# Side-chain chemistry at a nanobody interface with a Roadblock/LAMTOR2 domain

A protein surface that mixes nonpolar and charged side chains poses a double problem: a binder must cover the nonpolar groups closely while leaving the polar ones either hydrated or paired. Here that surface belongs to a Roadblock/LAMTOR2 domain-containing protein from a Chloroflexota bacterium, and the binder is a 118-residue nanobody.

Target sequence: MPIQYRSDALTQCLKDLHRNAPNLRGSAVITNDGLVIAAFPPGWDGDIHDPSGGEHVAALAAVVATQAERTLKRLEQGAMERVLMEGEHGTIAVFPVTTDSGLAVLIEKDAKLGLTLHAAKQACIALRAILQKVR

Starting nanobody: QVQLQESGGGLVQAGGSLRLSCAASGYTFGINLMGWYRQAPGKEREFVAAITNSGMKVYADSVKGRFTISRDNAKNTVYLQMNSLKPEDTAVYYCAANTTDSLDDFYWGQGTQVTVSS

A model of the two together, with the target as the first chain:
Amino acid sequence: MPIQYRSDALTQCLKDLHRNAPNLRGSAVITNDGLVIAAFPPGWDGDIHDPSGGEHVAALAAVVATQAERTLKRLEQGAMERVLMEGEHGTIAVFPVTTDSGLAVLIEKDAKLGLTLHAAKQACIALRAILQKVR
Amino acid sequence: QVQLQESGGGLVQAGGSLRLSCAASGYTFGINLMGWYRQAPGKEREFVAAITNSGMKVYADSVKGRFTISRDNAKNTVYLQMNSLKPEDTAVYYCAANTTDSLDDFYWGQGTQVTVSS
């Protein structure tokens, strides 16, 4: 059974990510259904009037990641490593974390994507350690 | 093949301290993350703390402020300093690591018992 929760450990990981990648406008740990488990900065996920707010990013990121995963499978390109959606005013990236969760980030225009994507991958490693169920 | 060797467990009174160590060997690729998990009787194994190869540290809410993780990259050894121990910290503590060639493959140590008496 999936358990939604917010924890200081997940939030601290996102805070450290933003410290290492200062051009991030927001980040969220999300379920496959697009629900926010944790988000940074505080309040980003609760501002429903901001079209780039965390709840909107999470919901749309989950839809896109699902389609990207299906596409890669159909084209025999293997498991999804990430999705990048580069727009005129910024970039949205989605990374798998566990089989049930992912990391969605909103990156400012003109950010150095290589450094930002590296920082996000490091955060995924730490997030997986927290979220992975072990019996 | 990665091998993890834990040490430092034992019996301690509440309020006391212990330091766990875990040394990694037998790896071909770099180690992305080293960390600690614990399992109390009748419970699922739970995350305690981890440190990445870049030095990012993450702690479970229940241990933050009391436990400190550190890493000696030259020795590929991770340490867990456990202060202000509580009876609720009683568990088998497992070292875990993954490598740069696969994010999904965790290697586990044998575990070391930590028992905190009141």

All structures are computed, so every effect on binding is a prediction and none is a measurement. Numbering is sequential along each chain and follows no antibody scheme. Each mutant is made from, and compared with, the best design so far, called the template.

## The binding loops and the target helices

The first mutant combines Leu33 to Ile in CDR1, Ser54 to Pro and Val58 to Ile in CDR2, and Asn98 to His in CDR3. The starting nanobody has no reliable placement on the target, so its contacts are unknown. With these mutations included, the binder is predicted to underperform the template. It too remains unplaced, leaving no structural explanation.

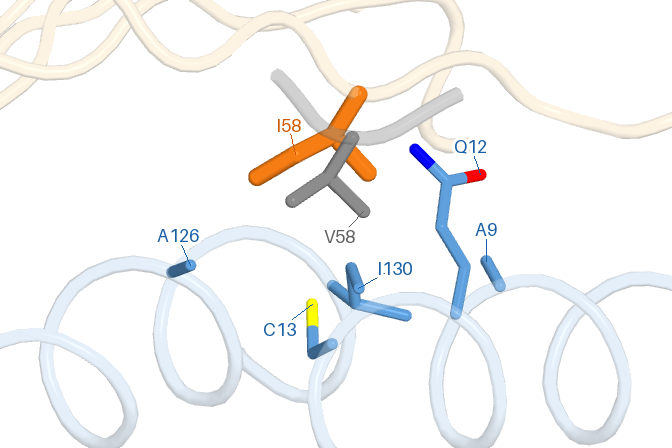
Val58 to Ile, with the old side chain gray, the new one orange, and target Ala9, Gln12, Cys13, Ala126 and Ile130 blue. Here and below, any dashes link polar atoms that lie close in one sampled model; only those that persist from model to model count as bonds in the text.

Asn53 to Asp is next paired with Val58 to Ile, again without known contacts. This variant is expected to bind worse, and its position stays unresolved. Both mutants so far carry Ile58, but neither isolates it.

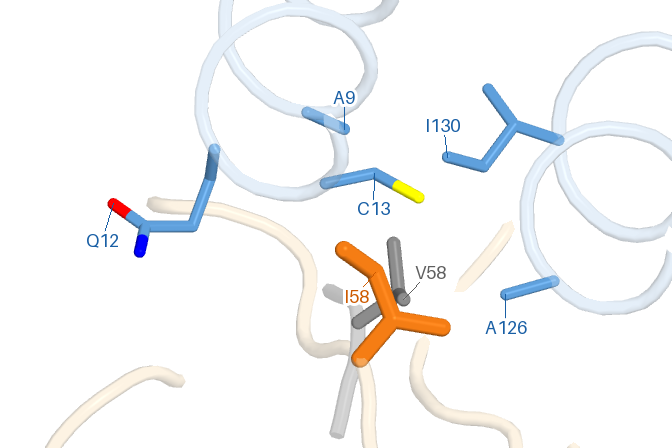
Val58 to Ile beside target Cys13, Ala126 and Ile130.

Asn53 to Asp returns with Leu103 to Ile in CDR3, on the same unplaced template. The pair yields a binder predicted to grip the target more firmly, and it becomes the template. A defined pose emerges in which Asp53 grazes target Gln122, while Ile103 rests against target Arg128 and forms a backbone hydrogen bond with it. The β-branched isoleucine may help shape the loop, although the mutations cannot be credited separately.

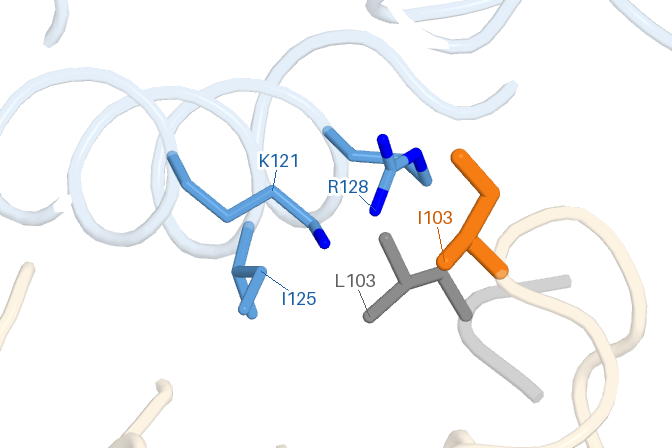
Leu103 to Ile near target Lys121, Ile125 and Arg128.

The next mutant joins Ala50 to Ser, Asn98 to Leu, Ile103 to Ser and Asp104 to Gly. Ala50 lightly touches target Ala129, while Asn98 and Asp104 brush the target Arg128 that Ile103 engages. On this prediction, the set would make binding much weaker. No dependable pose survives, so lost packing against the arginine is only a possible cause.

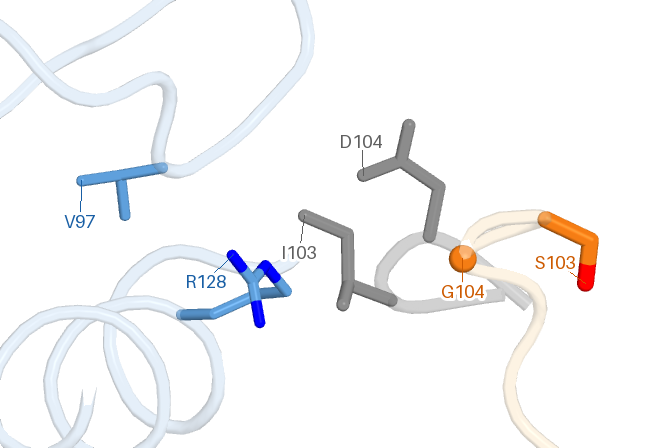
Ile103 to Ser and Asp104 to Gly, laid onto the earlier pose, with target Val97 and Arg128.

Met56 to Asn, Ile103 to Thr, Asp104 to His and Phe106 to Leu alter CDR2 and CDR3 together. Met56 lies on target Cys13 and Ala126; the others meet target Arg128, with Phe106 also reaching Gln132. In this model, the changes appear to leave the binder far worse at binding. Its placement becomes uncertain, perhaps because nonpolar surface is withdrawn from both loops at once.

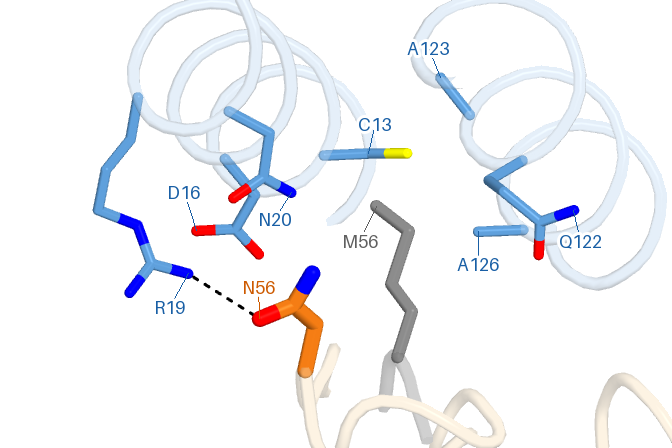
Met56 to Asn among target Cys13, Asp16, Gln122 and Ala126.

## Contacts around target Gln122 and Arg128

Ser54 to Gly, made alone, removes the side chain of a residue that hydrogen-bonds to target Gln122. The computed result is a large gain for binding, and this mutant becomes the template. Gly54 bonds to the glutamine through its backbone, Asp53 gains a hydrogen bond to it, and Met56 now lies against it. Binder Thr52 also settles on target Ala126, although framework Asp61 leaves target Asp8 and Ala9. Glycine's small size and conformational freedom probably let CDR2 fit the helix more closely.

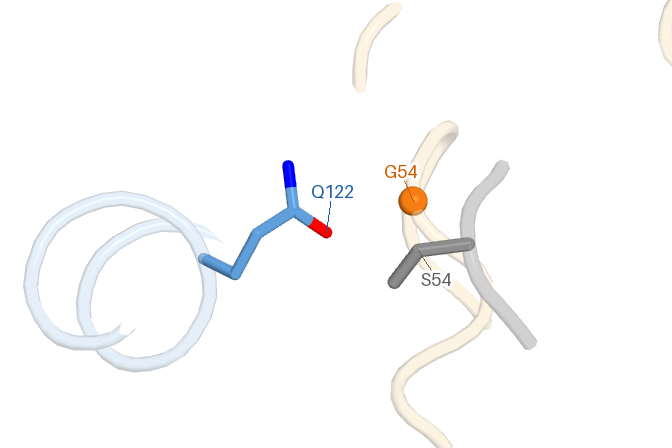
Ser54 to Gly beside target Gln122.

Asn32 to Phe and Ile103 to Asp replace residues that contact target Ile125 and target Thr98 and Arg128, respectively. With both included, the binder is expected to fall short of the template. Phe32 keeps its contact, but Asp103 only skims the arginine, which also loses binder Asn98 and Phe106. An opposite charge thus produces no salt bridge here, and the lost contacts may explain the decline.

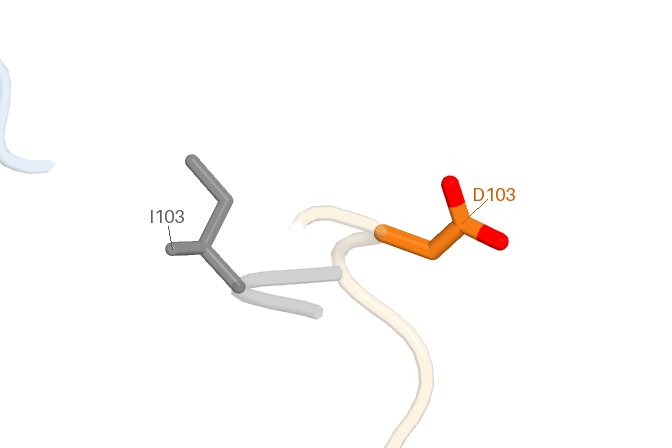
Ile103 to Asp, with the old binder laid onto the new pose and no target residue near enough to draw.

Ile103 to Tyr alone alters the same contact with target Thr98 and Arg128. The variant is predicted to bind about the same and is not retained. Tyr103 keeps both partners, reaches target Pro96 and makes a backbone hydrogen bond to the arginine, while binder Asn98 loses its own bond there. These changes may cancel.

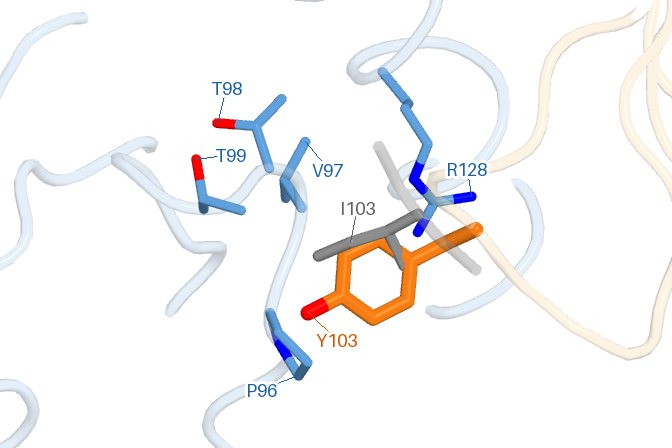
Ile103 to Tyr with target Pro96, Val97, Thr98, Thr99 and Arg128.

Phe29 to Asp changes a residue with no persistent contact, while the accompanying Met56 to Phe changes one lying on target Cys13, Gln122, Ala123 and Ala126. The resulting binder is modelled to grip about as firmly as the template, which stays in place. Phe56 extends the contact to target Asp16 and Leu17. The ring appears to fit between the helices, but wider coverage brings no clear benefit in this pairing.

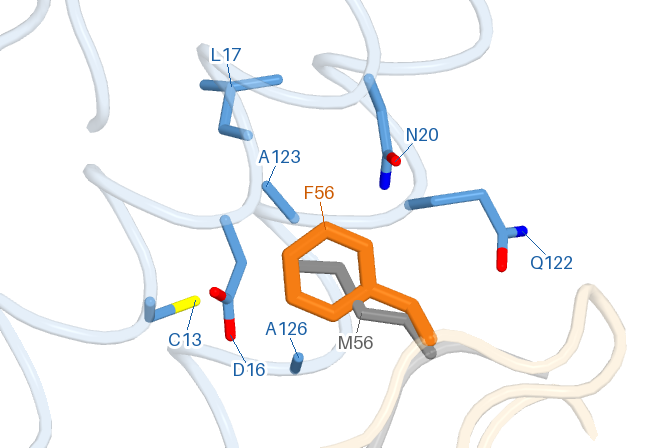
Met56 to Phe among target Cys13, Asp16, Leu17, Gln122 and Ala126.

## The target strand and the adjoining helix

Asp104 to Leu and Phe106 to Asp shift a negative charge along CDR3. Asp104 hydrogen-bonds to the backbone and side chain of target Thr99, and Phe106 leans on target Arg128 and Gln132. By this prediction, binding would be much weaker. The mutant cannot be placed reliably; plausibly, leucine cannot replace the polar bonds, and aspartate cannot cover long side chains as a ring does.

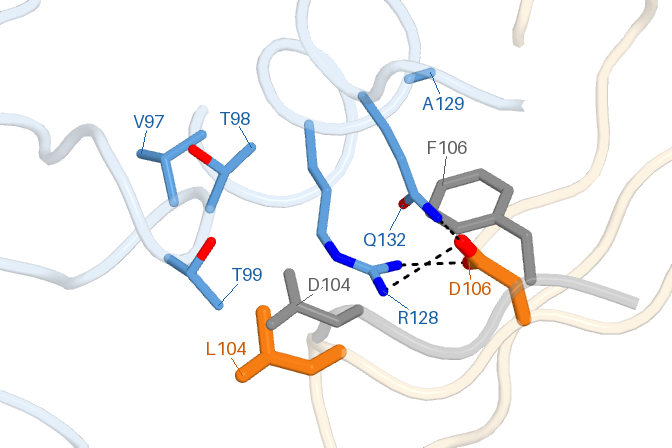
Asp104 to Leu and Phe106 to Asp near target Thr99, Arg128 and Gln132.

Asn32 to Ser shortens a CDR1 residue resting on target Ile125. In the model, it leaves binding no better or worse, and the template is kept. Ser32 preserves the contact, suggesting that the amide is dispensable.

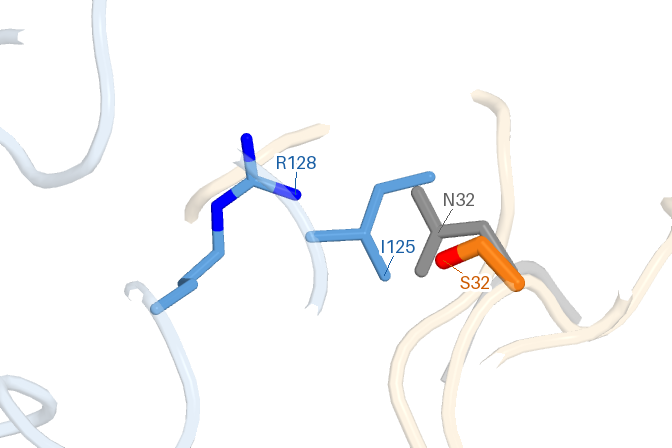
Asn32 to Ser beside target Ile125 and Arg128.

Thr52 to Ala, Gly55 to Glu, Asp104 to Thr and Phe106 to Leu come together. Thr52 hydrogen-bonds to target Gln122 and sits against Ile125 and Ala126, and Gly55 grazes that glutamine. Asp104 holds target Thr99, while Phe106 covers target Arg128 and Gln132. The combination reads as a large predicted loss for binding. Without a trustworthy pose, the damage cannot be assigned to either loop.

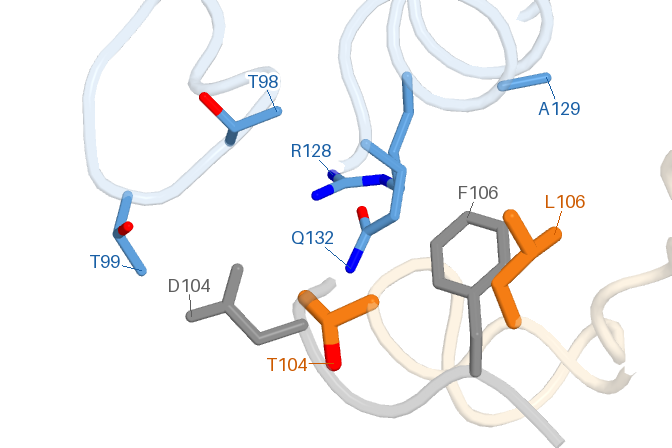
Asp104 to Thr and Phe106 to Leu with target Thr99, Arg128 and Gln132.

Thr52 to Gln isolates the position that engages target Gln122, Ile125 and Ala126. With this mutation alone, the binder is predicted to fall far below the template, and it loses its defined pose. Glutamine can also form hydrogen bonds, so the likely requirement is threonine's compact pairing of a hydroxyl with a methyl group.

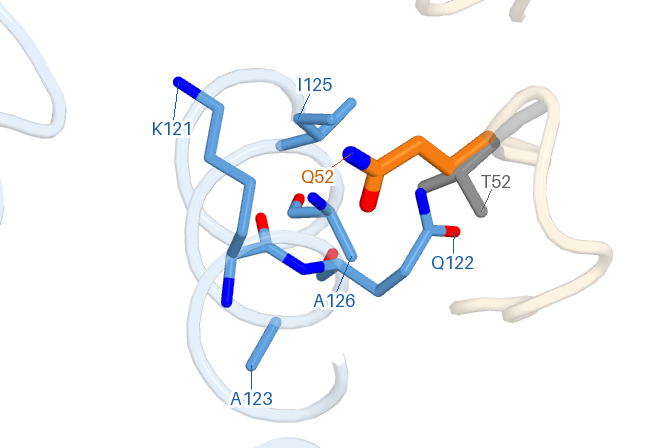
Thr52 to Gln, laid onto the earlier pose, with target Gln122, Ile125 and Ala126.

## The surfaces beneath CDR2 and CDR3

Another mutant carries Asn32 to Lys, Met56 to Tyr, Asn98 to Gly and Asp104 to Glu. On the target, the old residues respectively meet Ile125, the patch around Cys13 and Ala126, Arg128, and Thr99. This variant is computed to bind worse. Lys32 keeps its contact, but Tyr56 hydrogen-bonds to target Asn20 and leaves Cys13, Ala123 and Ala126. The hydrogen bonds to target Arg128 and Thr99 disappear, though Glu104 gains a backbone bond to target Gln132. The new polar contacts may not repay the loss of nonpolar packing.

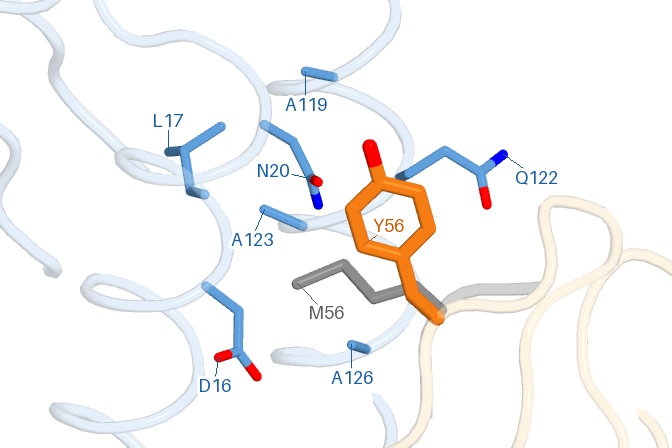
Met56 to Tyr among target Asp16, Asn20, Gln122 and Ala126.

Phe29 to Asp and Met56 to Phe reappear with Thr100 to Ser and Asp104 to Gly. Phe29 and Thr100 lack lasting contacts, Met56 spans the target helices, and Asp104 bonds to target Thr99. The set yields a binder predicted to hold more firmly, which becomes the template. Phe56 again reaches target Asp16 and Leu17, and Ser100 makes a backbone hydrogen bond to target Arg128. Gly104 gives up its contact, while Ile103 spreads onto target Pro96 and Val97. Since the first two mutations were neutral as a pair, the CDR3 changes probably contribute, perhaps by letting the loop settle along the strand.

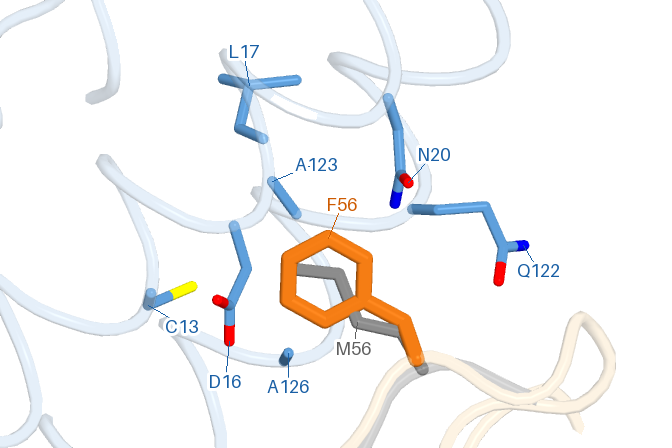
Met56 to Phe with target Cys13, Asp16, Leu17, Ala123 and Ala126.

Thr52 to Leu and Gly54 to Gln replace hydrogen-bond partners of target Gln122. They come with Ile103 to His, which faces target Pro96 through Thr99, and Phe106 to Tyr, which faces target Arg128 and Gln132. On this prediction, binding would be weaker. Leu52 retains only target Ile125, Gln54 and His103 make no stable contact, and Tyr106 merely brushes the surface. Binder Asp53 also loses its bond to the target glutamine, suggesting that both loops are less well seated.

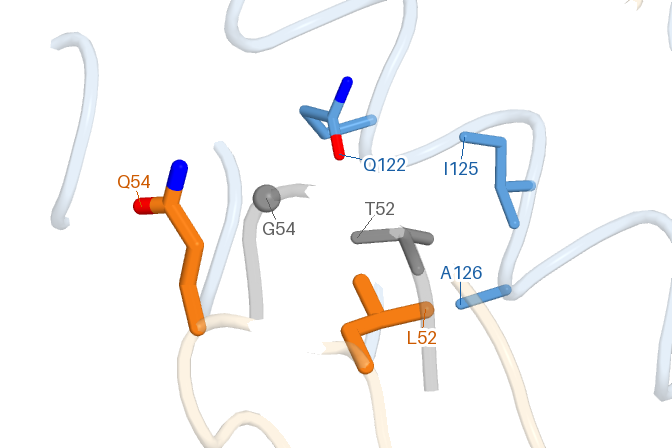
Thr52 to Leu and Gly54 to Gln near target Gln122, Ile125 and Ala126.

Ser102 to Thr is paired with Ile103 to Gly. Ser102 lightly touches target Ala79, Met80 and Arg128, while Ile103 lies along target Pro96 through Thr99. In this model, the binder appears no better or worse, and the template stands. Gly103 loses most of the strand contact, but Thr102 meets target Ala79 and Glu81. Binder Asp101 gains a salt bridge with target Lys121 and a backbone hydrogen bond to Arg128. These additions plausibly compensate.

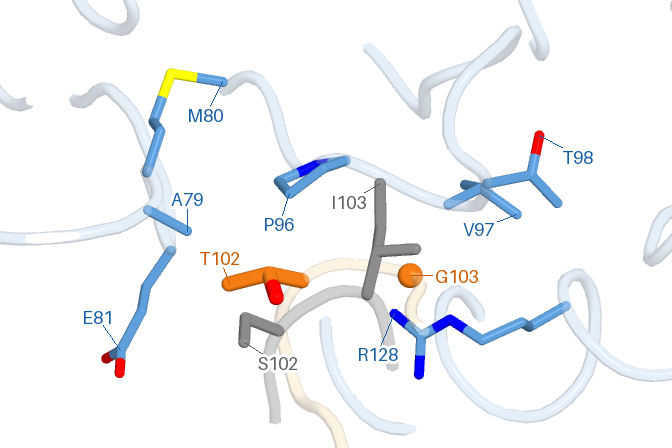
Ser102 to Thr and Ile103 to Gly with target Ala79, Glu81, Val97 and Arg128.

## The interface as a whole

The best design carries Phe29 to Asp, Asn53 to Asp, Ser54 to Gly, Met56 to Phe, Thr100 to Ser, Leu103 to Ile and Asp104 to Gly. Its interface is confidently modelled, and it is predicted to bind far better than the starting nanobody.

Final sequence: QVQLQESGGGLVQAGGSLRLSCAASGYTDGINLMGWYRQAPGKEREFVAAITDGGFKVYADSVKGRFTISRDNAKNTVYLQMNSLKPEDTAVYYCAANTSDSIGDFYWGQGTQVTVSS

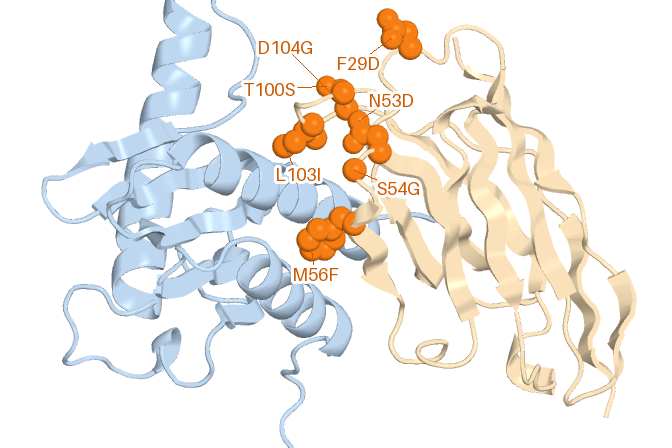
The whole complex, with the target pale blue, the binder pale orange and side chains that differ from the start as orange spheres.

The predictions favor a compact CDR2 in which Thr52, Asp53 and the Gly54 backbone hydrogen-bond to target Gln122. The evidence is clearest for threonine at 52 and glycine at 54, each tested by a single mutation. Binder position 56 suits a nonpolar side chain, methionine or phenylalanine, over target Cys13 and Ala126. Binder Leu33, Phe47, Val58 and Trp108 extend the nonpolar cover across target Ile125, Ala129, Ile130 and Val134.

In CDR3, the predictions favor keeping Phe106 against target Arg128 and Gln132: every mutant replacing it fares worse, though always alongside other mutations. Position 103 is more permissive, accepting isoleucine, tyrosine or, together with Thr102, glycine. Glycine at 104 appears to depend on its context. The models argue against longer side chains at 52 and, less certainly, against polar substitutions at 56 or aspartate in place of the nonpolar residues near target Arg128.